# Side-chain replacements in a minibinder against an AraC effector-binding domain

The surface this binder covers spans several helices, strands and loops of an AraC effector-binding domain-containing protein from Bacillota, and it mixes aromatic and aliphatic side chains with polar and charged ones. The binder has 65 residues, arranged as two helices with strands and loops between them.

Target sequence: MDYKIIEKDSFTVMGASKTFKYDSAKTEIPKFWLEVHQPEKKKGVCGMYGISIDESMGSDEFEYLIADNYNPAAEIPEGFVTKVIPAYTWAVFACRGGMPRSLQDVNKKIFSEWLPNSKDYEIAAGYNIEMYSDPAKYTKGIQDEKYYSEIWIPVKKK

Starting binder sequence: MTEEEKKELFLERLEEVKEELEEEDEKNGPPEFIYEDEDDGDIFVMPSDAAVLGPRANRILYRLQ

Predicted complex (target, then binder):
Amino acid sequence: MDYKIIEKDSFTVMGASKTFKYDSAKTEIPKFWLEVHQPEKKKGVCGMYGISIDESMGSDEFEYLIADNYNPAAEIPEGFVTKVIPAYTWAVFACRGGMPRSLQDVNKKIFSEWLPNSKDYEIAAGYNIEMYSDPAKYTKGIQDEKYYSEIWIPVKKK
Amino acid sequence: MTEEEKKELFLERLEEVKEELEEEDEKNGPPEFIYEDEDDGDIFVMPSDAAVLGPRANRILYRLQ
């Protein structure tokens, strides 16, 4: 599995945030992406990141953000928020190929294979990040066979 | 509980979560992946089971502590 361990300082993201119940999130999160990208919304977010947050790790709900890196020189669109992602050591897994399979396959392997078999690392916090390359850089967009995305898992040494 | 017992229980419960997600797809159809041309206002739709599996796995780990 192709991954790197990266120490990263805290960083600020800007985007849309919504709270989802675990039981309905699978059907509701795609609707949230569609809502954020409706054409009539001029000052939307590109969606470089999908960020899942359950800090308690015991709740029935989690927060999900569709976000970009915060640009302090830009206006924050109405209804959007900023959020500081804490400093963590991240396991950053590369996902190569057309969406959605390239990302889904890596995500399943992380939790089914990598994490249970890791001698060195355990999950540090209830954060999960998906990072998406700009689809406009690819002839076939997100279904391009060379499309690149990432999954970031916060880790600490055992 | 031993580390091997924790690992086995985690994998068992994670498999249950994966089965639940598959059952949702059978009932409701898999979530549609909506994609339009970039020039015609492409809409980027995230595959939802990727966004859910991580948080569900984190909850399993919390319960096993």

Every structure and binding outcome here comes from computation, and none has been measured. Each design is made from the best design so far and compared with it. Replacements are always in the binder.

## Design 1

Q: Is P55V predicted to weaken binding?

A: No, it greatly strengthens predicted binding. In the binder's second helix, Pro55 rests against target Tyr22, Ser52 and Phe62. Valine keeps both aromatic neighbours and trades Ser52 for target Asp54, while the backbone of binder Gly54 gains a hydrogen bond to target Asn128. Valine may preserve a compact nonpolar contact while relieving proline's constraint on the helix. P55V is carried forward.

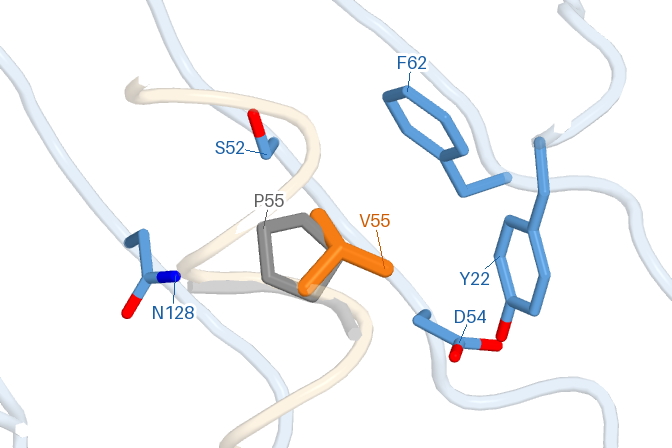
P55V beside target Tyr22, Ser52, Asp54 and Phe62, with the old side chain gray, the new one orange and target residues blue. Throughout, dashed lines are the polar contacts of just the one model drawn; some don't hold up in repeat predictions, and the text doesn't count them.

## Design 2

Q: Is Q65H a gain, a loss or neutral for predicted binding?

A: A large loss. Gln65, the binder's last residue, only grazes target Glu122 and Ile123, yet with histidine there the binder cannot be placed with confidence. Such light contacts do not explain so large an effect. Glutamine stays.

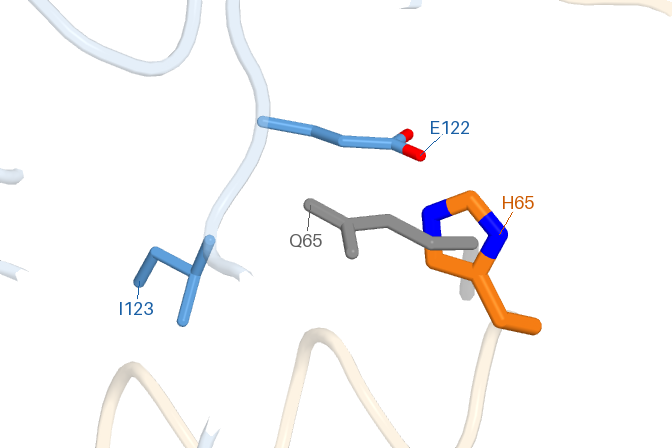
Q65H with target Glu122 and Ile123.

## Design 3

Q: What are S48D and V52N together likely to do to binding?

A: Likely diminish it greatly. In the second helix, Ser48 hydrogen-bonds to the backbone of target Lys26 and touches target Ile29 and Pro30, while binder Val52 lies against target Ala25 and Lys26. The variant yields no reliable complex. Burying a charge or an amide in this close fit may be costly, though either replacement could be responsible. Neither is kept.

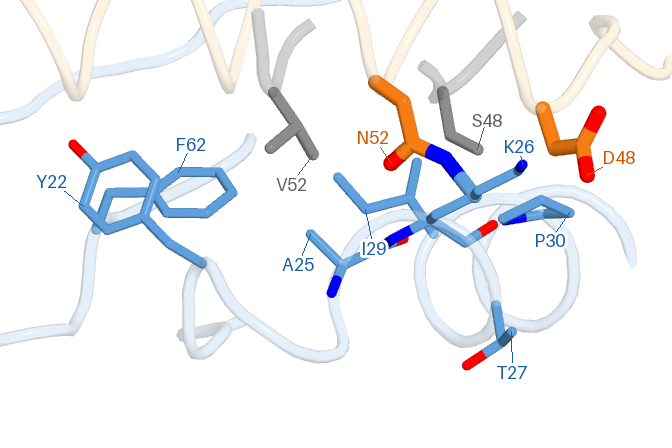
S48D and V52N near target Ala25, Lys26, Ile29 and Pro30.

## Design 4

Q: Is F10Y with V45I predicted to be affinity-enhancing, affinity-reducing or neutral?

A: Affinity-enhancing, in the prediction. In the first helix, Tyr10 retains phenylalanine's contacts with target Phe111 and Pro116 and adds a hydrogen bond to the Phe111 backbone. In a binder loop, Val45 touches target Pro30, Trp33 and Leu34, whereas Ile45 has no consistent partner in this model. The added hydroxyl is a plausible cause, but the two effects cannot be separated. Both replacements are carried forward.

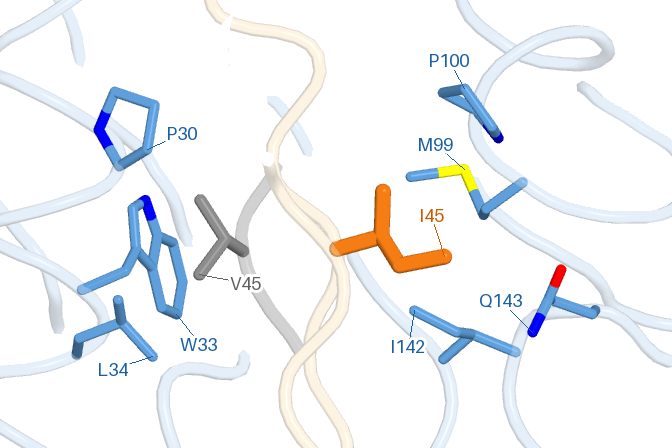
V45I with target Pro30, Trp33 and Leu34 among the surrounding residues.

## Design 5

Q: Are F44S and R59I expected to weaken binding?

A: Yes, predicted binding falls sharply. Phe44, in the binder's second strand, lies against target Trp33 and Tyr132. Arg59, in its second helix, forms a salt bridge with target Asp54 and hydrogen bonds with target Tyr22 and the Ser59 backbone. The variant has no dependable bound arrangement, perhaps through losing the ring, the charge or both. The pair is dropped.

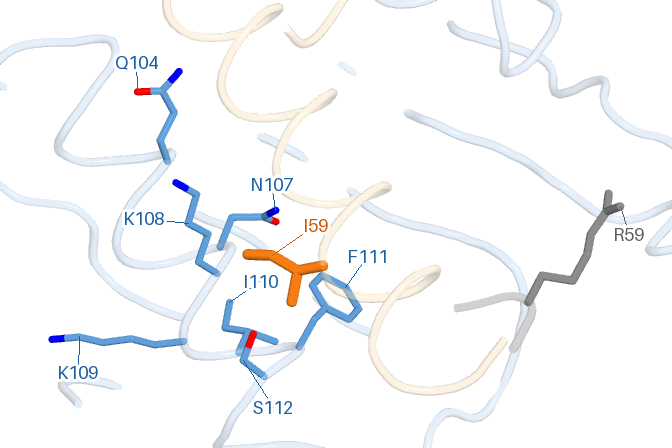
R59I, with the variant laid onto the earlier design's pose and target Gln104, Asn107, Lys108 and Phe111 drawn.

## Design 6

Q: Does K18L count as a predicted gain, loss or neutral change in binding?

A: Roughly neutral. Lys18 in the first helix hydrogen-bonds to target Ser112, whereas leucine leans on target Lys108. The new packing may offset the lost bond, or this position may matter little. The best design so far keeps its lysine.

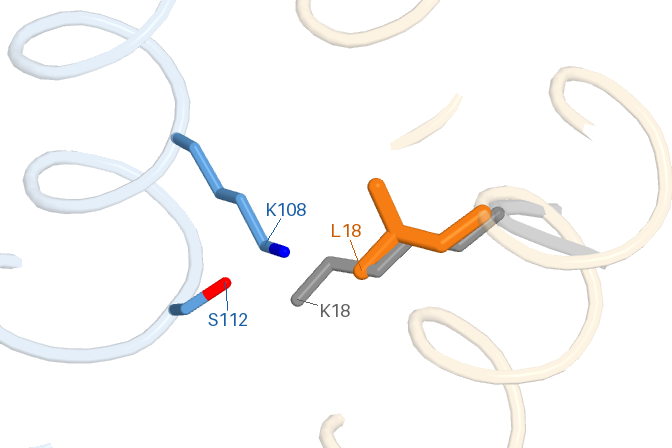
K18L with target Lys108 and Ser112.

## Design 7

Q: What is the likely effect of D25N and N58I on binding?

A: They likely diminish it. At binder position 25, in the first helix, a salt bridge to target Lys26 becomes a hydrogen bond. In the second helix, Ile58 touches target Phe111, Ile123 and Asn128 but gives up asparagine's hydrogen bond to Asn128, and binder Gly54 loses its bond there too. Extra nonpolar contact seems not to repay these polar losses, although neither replacement is tested alone. Both are set aside.

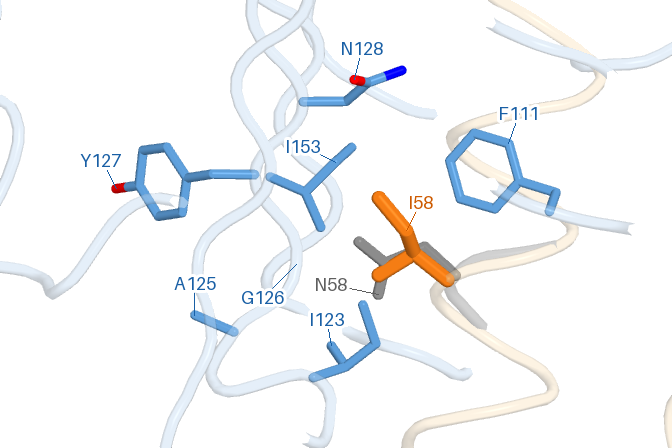
N58I among target Phe111, Ile123 and Asn128.

## Design 8

Q: Does the prediction class L11V as affinity-enhancing, affinity-reducing or neutral?

A: Strongly affinity-reducing, as modelled. Leu11 in the first helix reaches target Pro116, while valine makes no lasting contact. Valine is shorter and less suited to helices, so both reach and helix stability may suffer. Leucine stays.

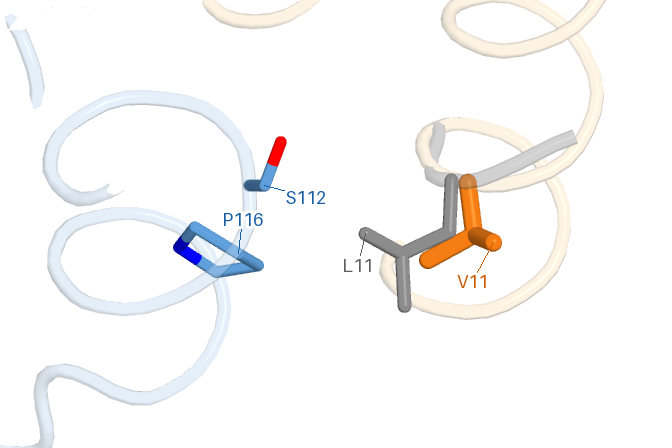
L11V near target Ser112 and Pro116.

## Design 9

Q: Do L11R and R59E weaken modelled binding?

A: Yes, by a wide margin. Binder Arg11 loses leucine's contact with target Pro116. Binder Glu59 still touches target Met57 but lacks arginine's salt bridge and hydrogen bonds, and it brings a negative charge toward target Asp54 and Asp60. Lost packing and charge repulsion could both contribute. Neither replacement is kept.

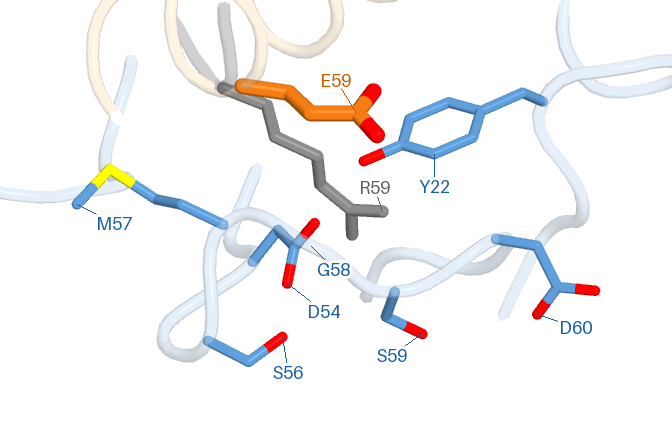
R59E with target Tyr22, Asp54, Met57, Ser59 and Asp60.

## Design 10

Q: For computed binding, is P31Y a gain, a loss or neutral?

A: A loss. Pro31, in a binder loop, sits against target Lys26, whereas tyrosine meets target Thr27 and Pro30. Nearby, binder Phe33 and Tyr35 lose their respective contacts with target Pro100 and Leu34, although binder Glu32 picks up Pro100. Proline's rigidity may help position this stretch, and it is retained.

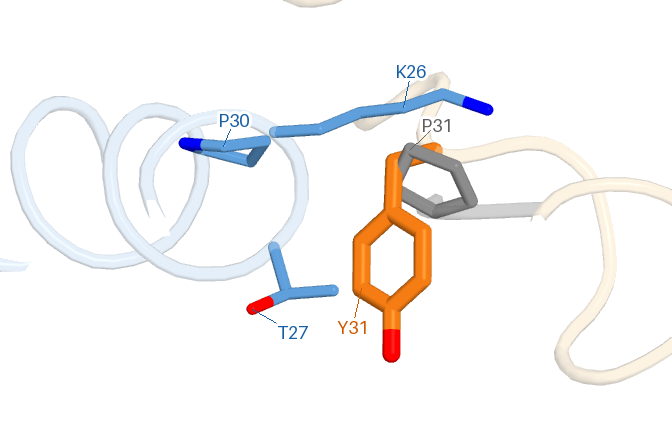
P31Y beside target Lys26, Thr27 and Pro30.

## Design 11

Q: What is D49G likely to do to binding?

A: Likely diminish it. Asp49 in the second helix contacts target Lys26 and hydrogen-bonds to target Gln104, while glycine merely brushes Lys26. Removing the side chain sacrifices that bond and may also loosen the helix. Aspartate stays.

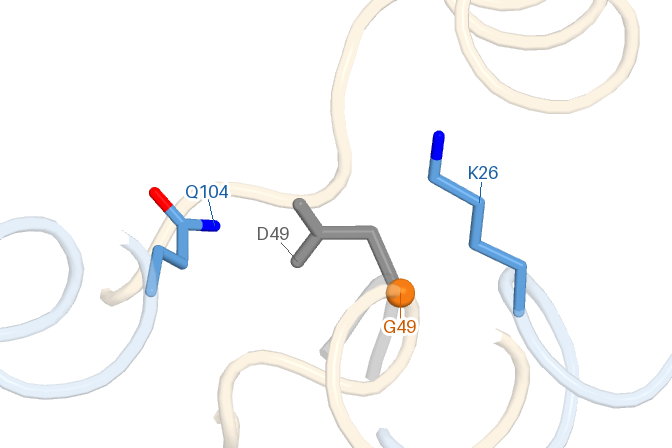
D49G with target Lys26 and Gln104.

## Design 12

Q: Is F44Y with Y62Q expected to be affinity-enhancing, affinity-reducing or neutral?

A: It is expected to enhance affinity. The ring at binder position 44 moves from target Trp33 and Tyr132 to target Pro135 and Ile142. Late in the second helix, Gln62 keeps tyrosine's contacts with target Met57 and Ile123 and adds Ala125. Binder Arg59 also gains a salt bridge to target Asp60. The benefit may come from several small adjustments and cannot be assigned to one replacement. Both are carried forward.

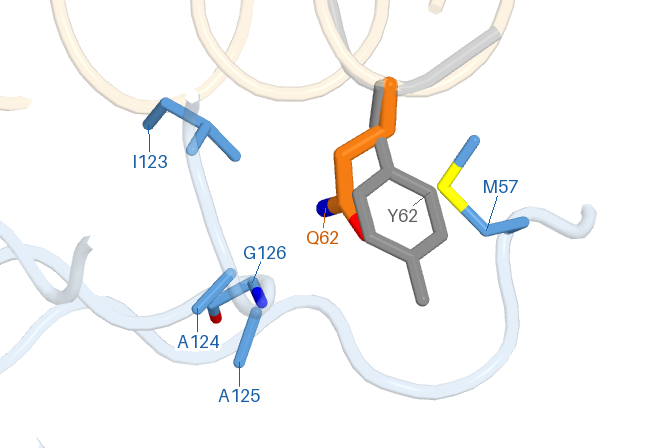
Y62Q near target Met57, Ile123 and Ala125.

## Design 13

Q: Are F33R and A50L predicted to weaken binding?

A: Yes, severely. Phe33, in a binder loop, rests on target Pro100, while arginine finds no stable partner. In the second helix, Ala50 makes a backbone hydrogen bond to target Asn107. Leucine touches target Leu103, Gln104 and Asn107 but loses that bond. Crowding by leucine, loss of the ring or both may be responsible. The pair is dropped.

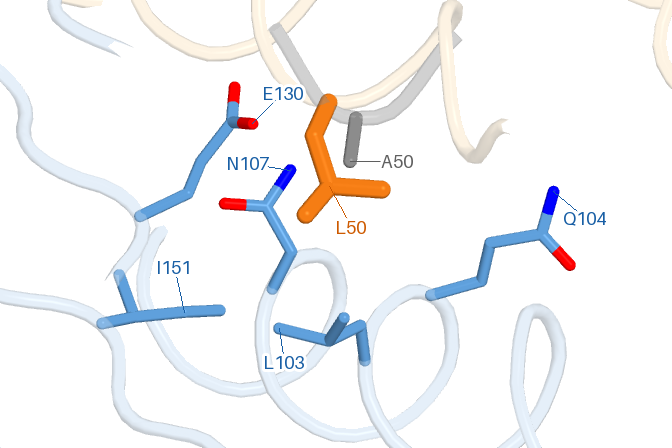
A50L among target Leu103, Gln104 and Asn107.

## Design 14

Q: Should D42G with V55E be labelled a gain, a loss or neutral for predicted binding?

A: A large loss. Binder Asp42, in the second strand, has no regular target partner, while binder Val55 sits against target Phe62. No trustworthy complex emerges for the variant. A charge may be poorly tolerated beside that ring, and glycine could also destabilize the strand. Neither is kept.

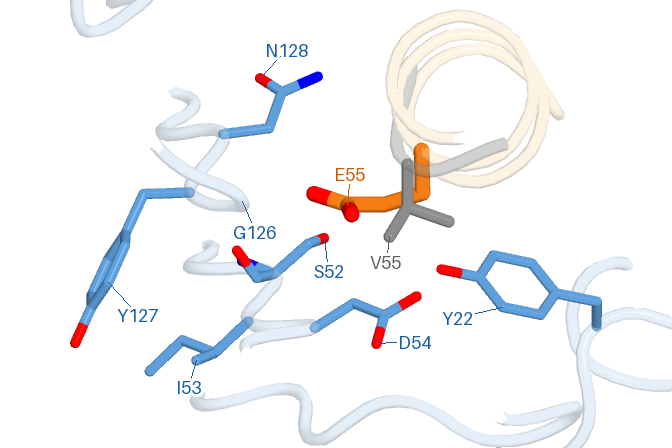
V55E with target Tyr22, Ser52, Asp54 and Asn128.

## Design 15

Q: How are D25E and V55Q likely to affect binding?

A: They likely diminish it greatly. Binder Glu25 keeps aspartate's charge but loses the salt bridge to target Lys26. Binder Gln55 still touches target Phe62 and adds hydrogen bonds to target Ser52 and the Gly126 backbone. These bonds may not repay the cost of taking an amide out of water, or the lost salt bridge may dominate. Both replacements are set aside.

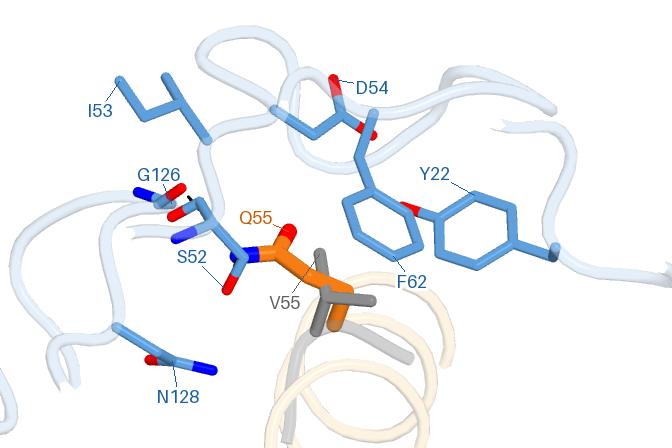
V55Q among target Tyr22, Ser52, Phe62 and Gly126.

## Design 16

Q: Is Y10S modelled as affinity-enhancing, affinity-reducing or neutral?

A: Strongly affinity-reducing, by prediction. Binder Tyr10 lies against target Phe111 and Pro116 and bonds to the Phe111 backbone. With serine, the binder's placement becomes uncertain. Since phenylalanine also supports a complex here, the ring's bulk and reach appear to matter more than a hydroxyl alone. Tyrosine stays.

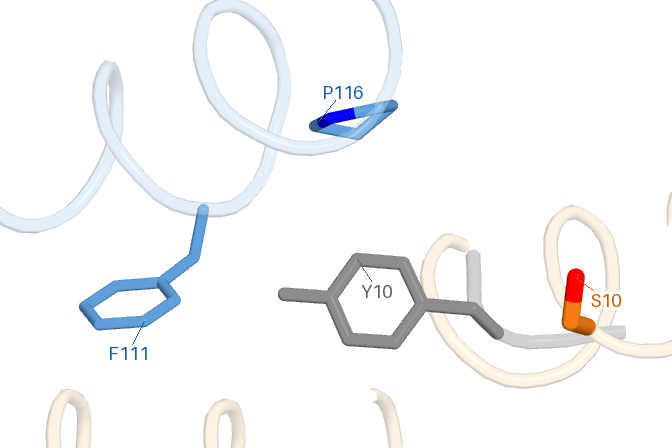
Y10S with target Phe111 and Pro116.

## The best design overall

Design 12 ranks highest, far above the start, and its predicted interface is confident. It carries F10Y, F44Y, V45I, P55V and Y62Q.

Final binder sequence: MTEEEKKELYLERLEEVKEELEEEDEKNGPPEFIYEDEDDGDIYIMPSDAAVLGVRANRILQRLQ

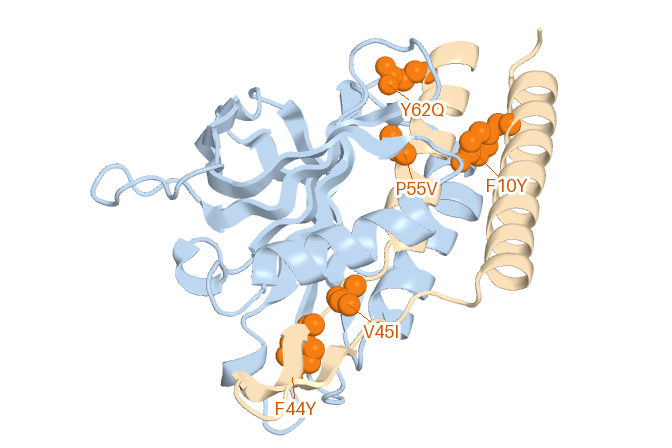
The whole final complex, with the target pale blue, the binder pale orange and side chains that differ from the start as orange spheres.

## What this target wants from a binder

In the binder's first helix, the predictions favor an aromatic ring at position 10 and leucine at 11, covering the patch around target Phe111 and Pro116. Aspartate at 25, paired with target Lys26, also appears useful, while position 18 accepts lysine or leucine.

In the second helix, they favor compact, nonpolar valine at 55 against target Phe62, and aspartate at 49 bonded to target Gln104. Paired replacements suggest, less firmly, keeping small residues at 48 and 50, valine at 52, asparagine at 58 for target Asn128, and arginine at 59 for target Asp54 and Asp60. Glutamine is accommodated at 62.

Outside the helices, the predictions favor binder Pro31 and Gln65 and, tentatively, aromatic rings at 33 and 44. They argue against shortening side chains that reach nonpolar patches, putting polar groups into close hydrophobic contacts, and giving up salt bridges. Additional contacts alone do not ensure better predicted binding.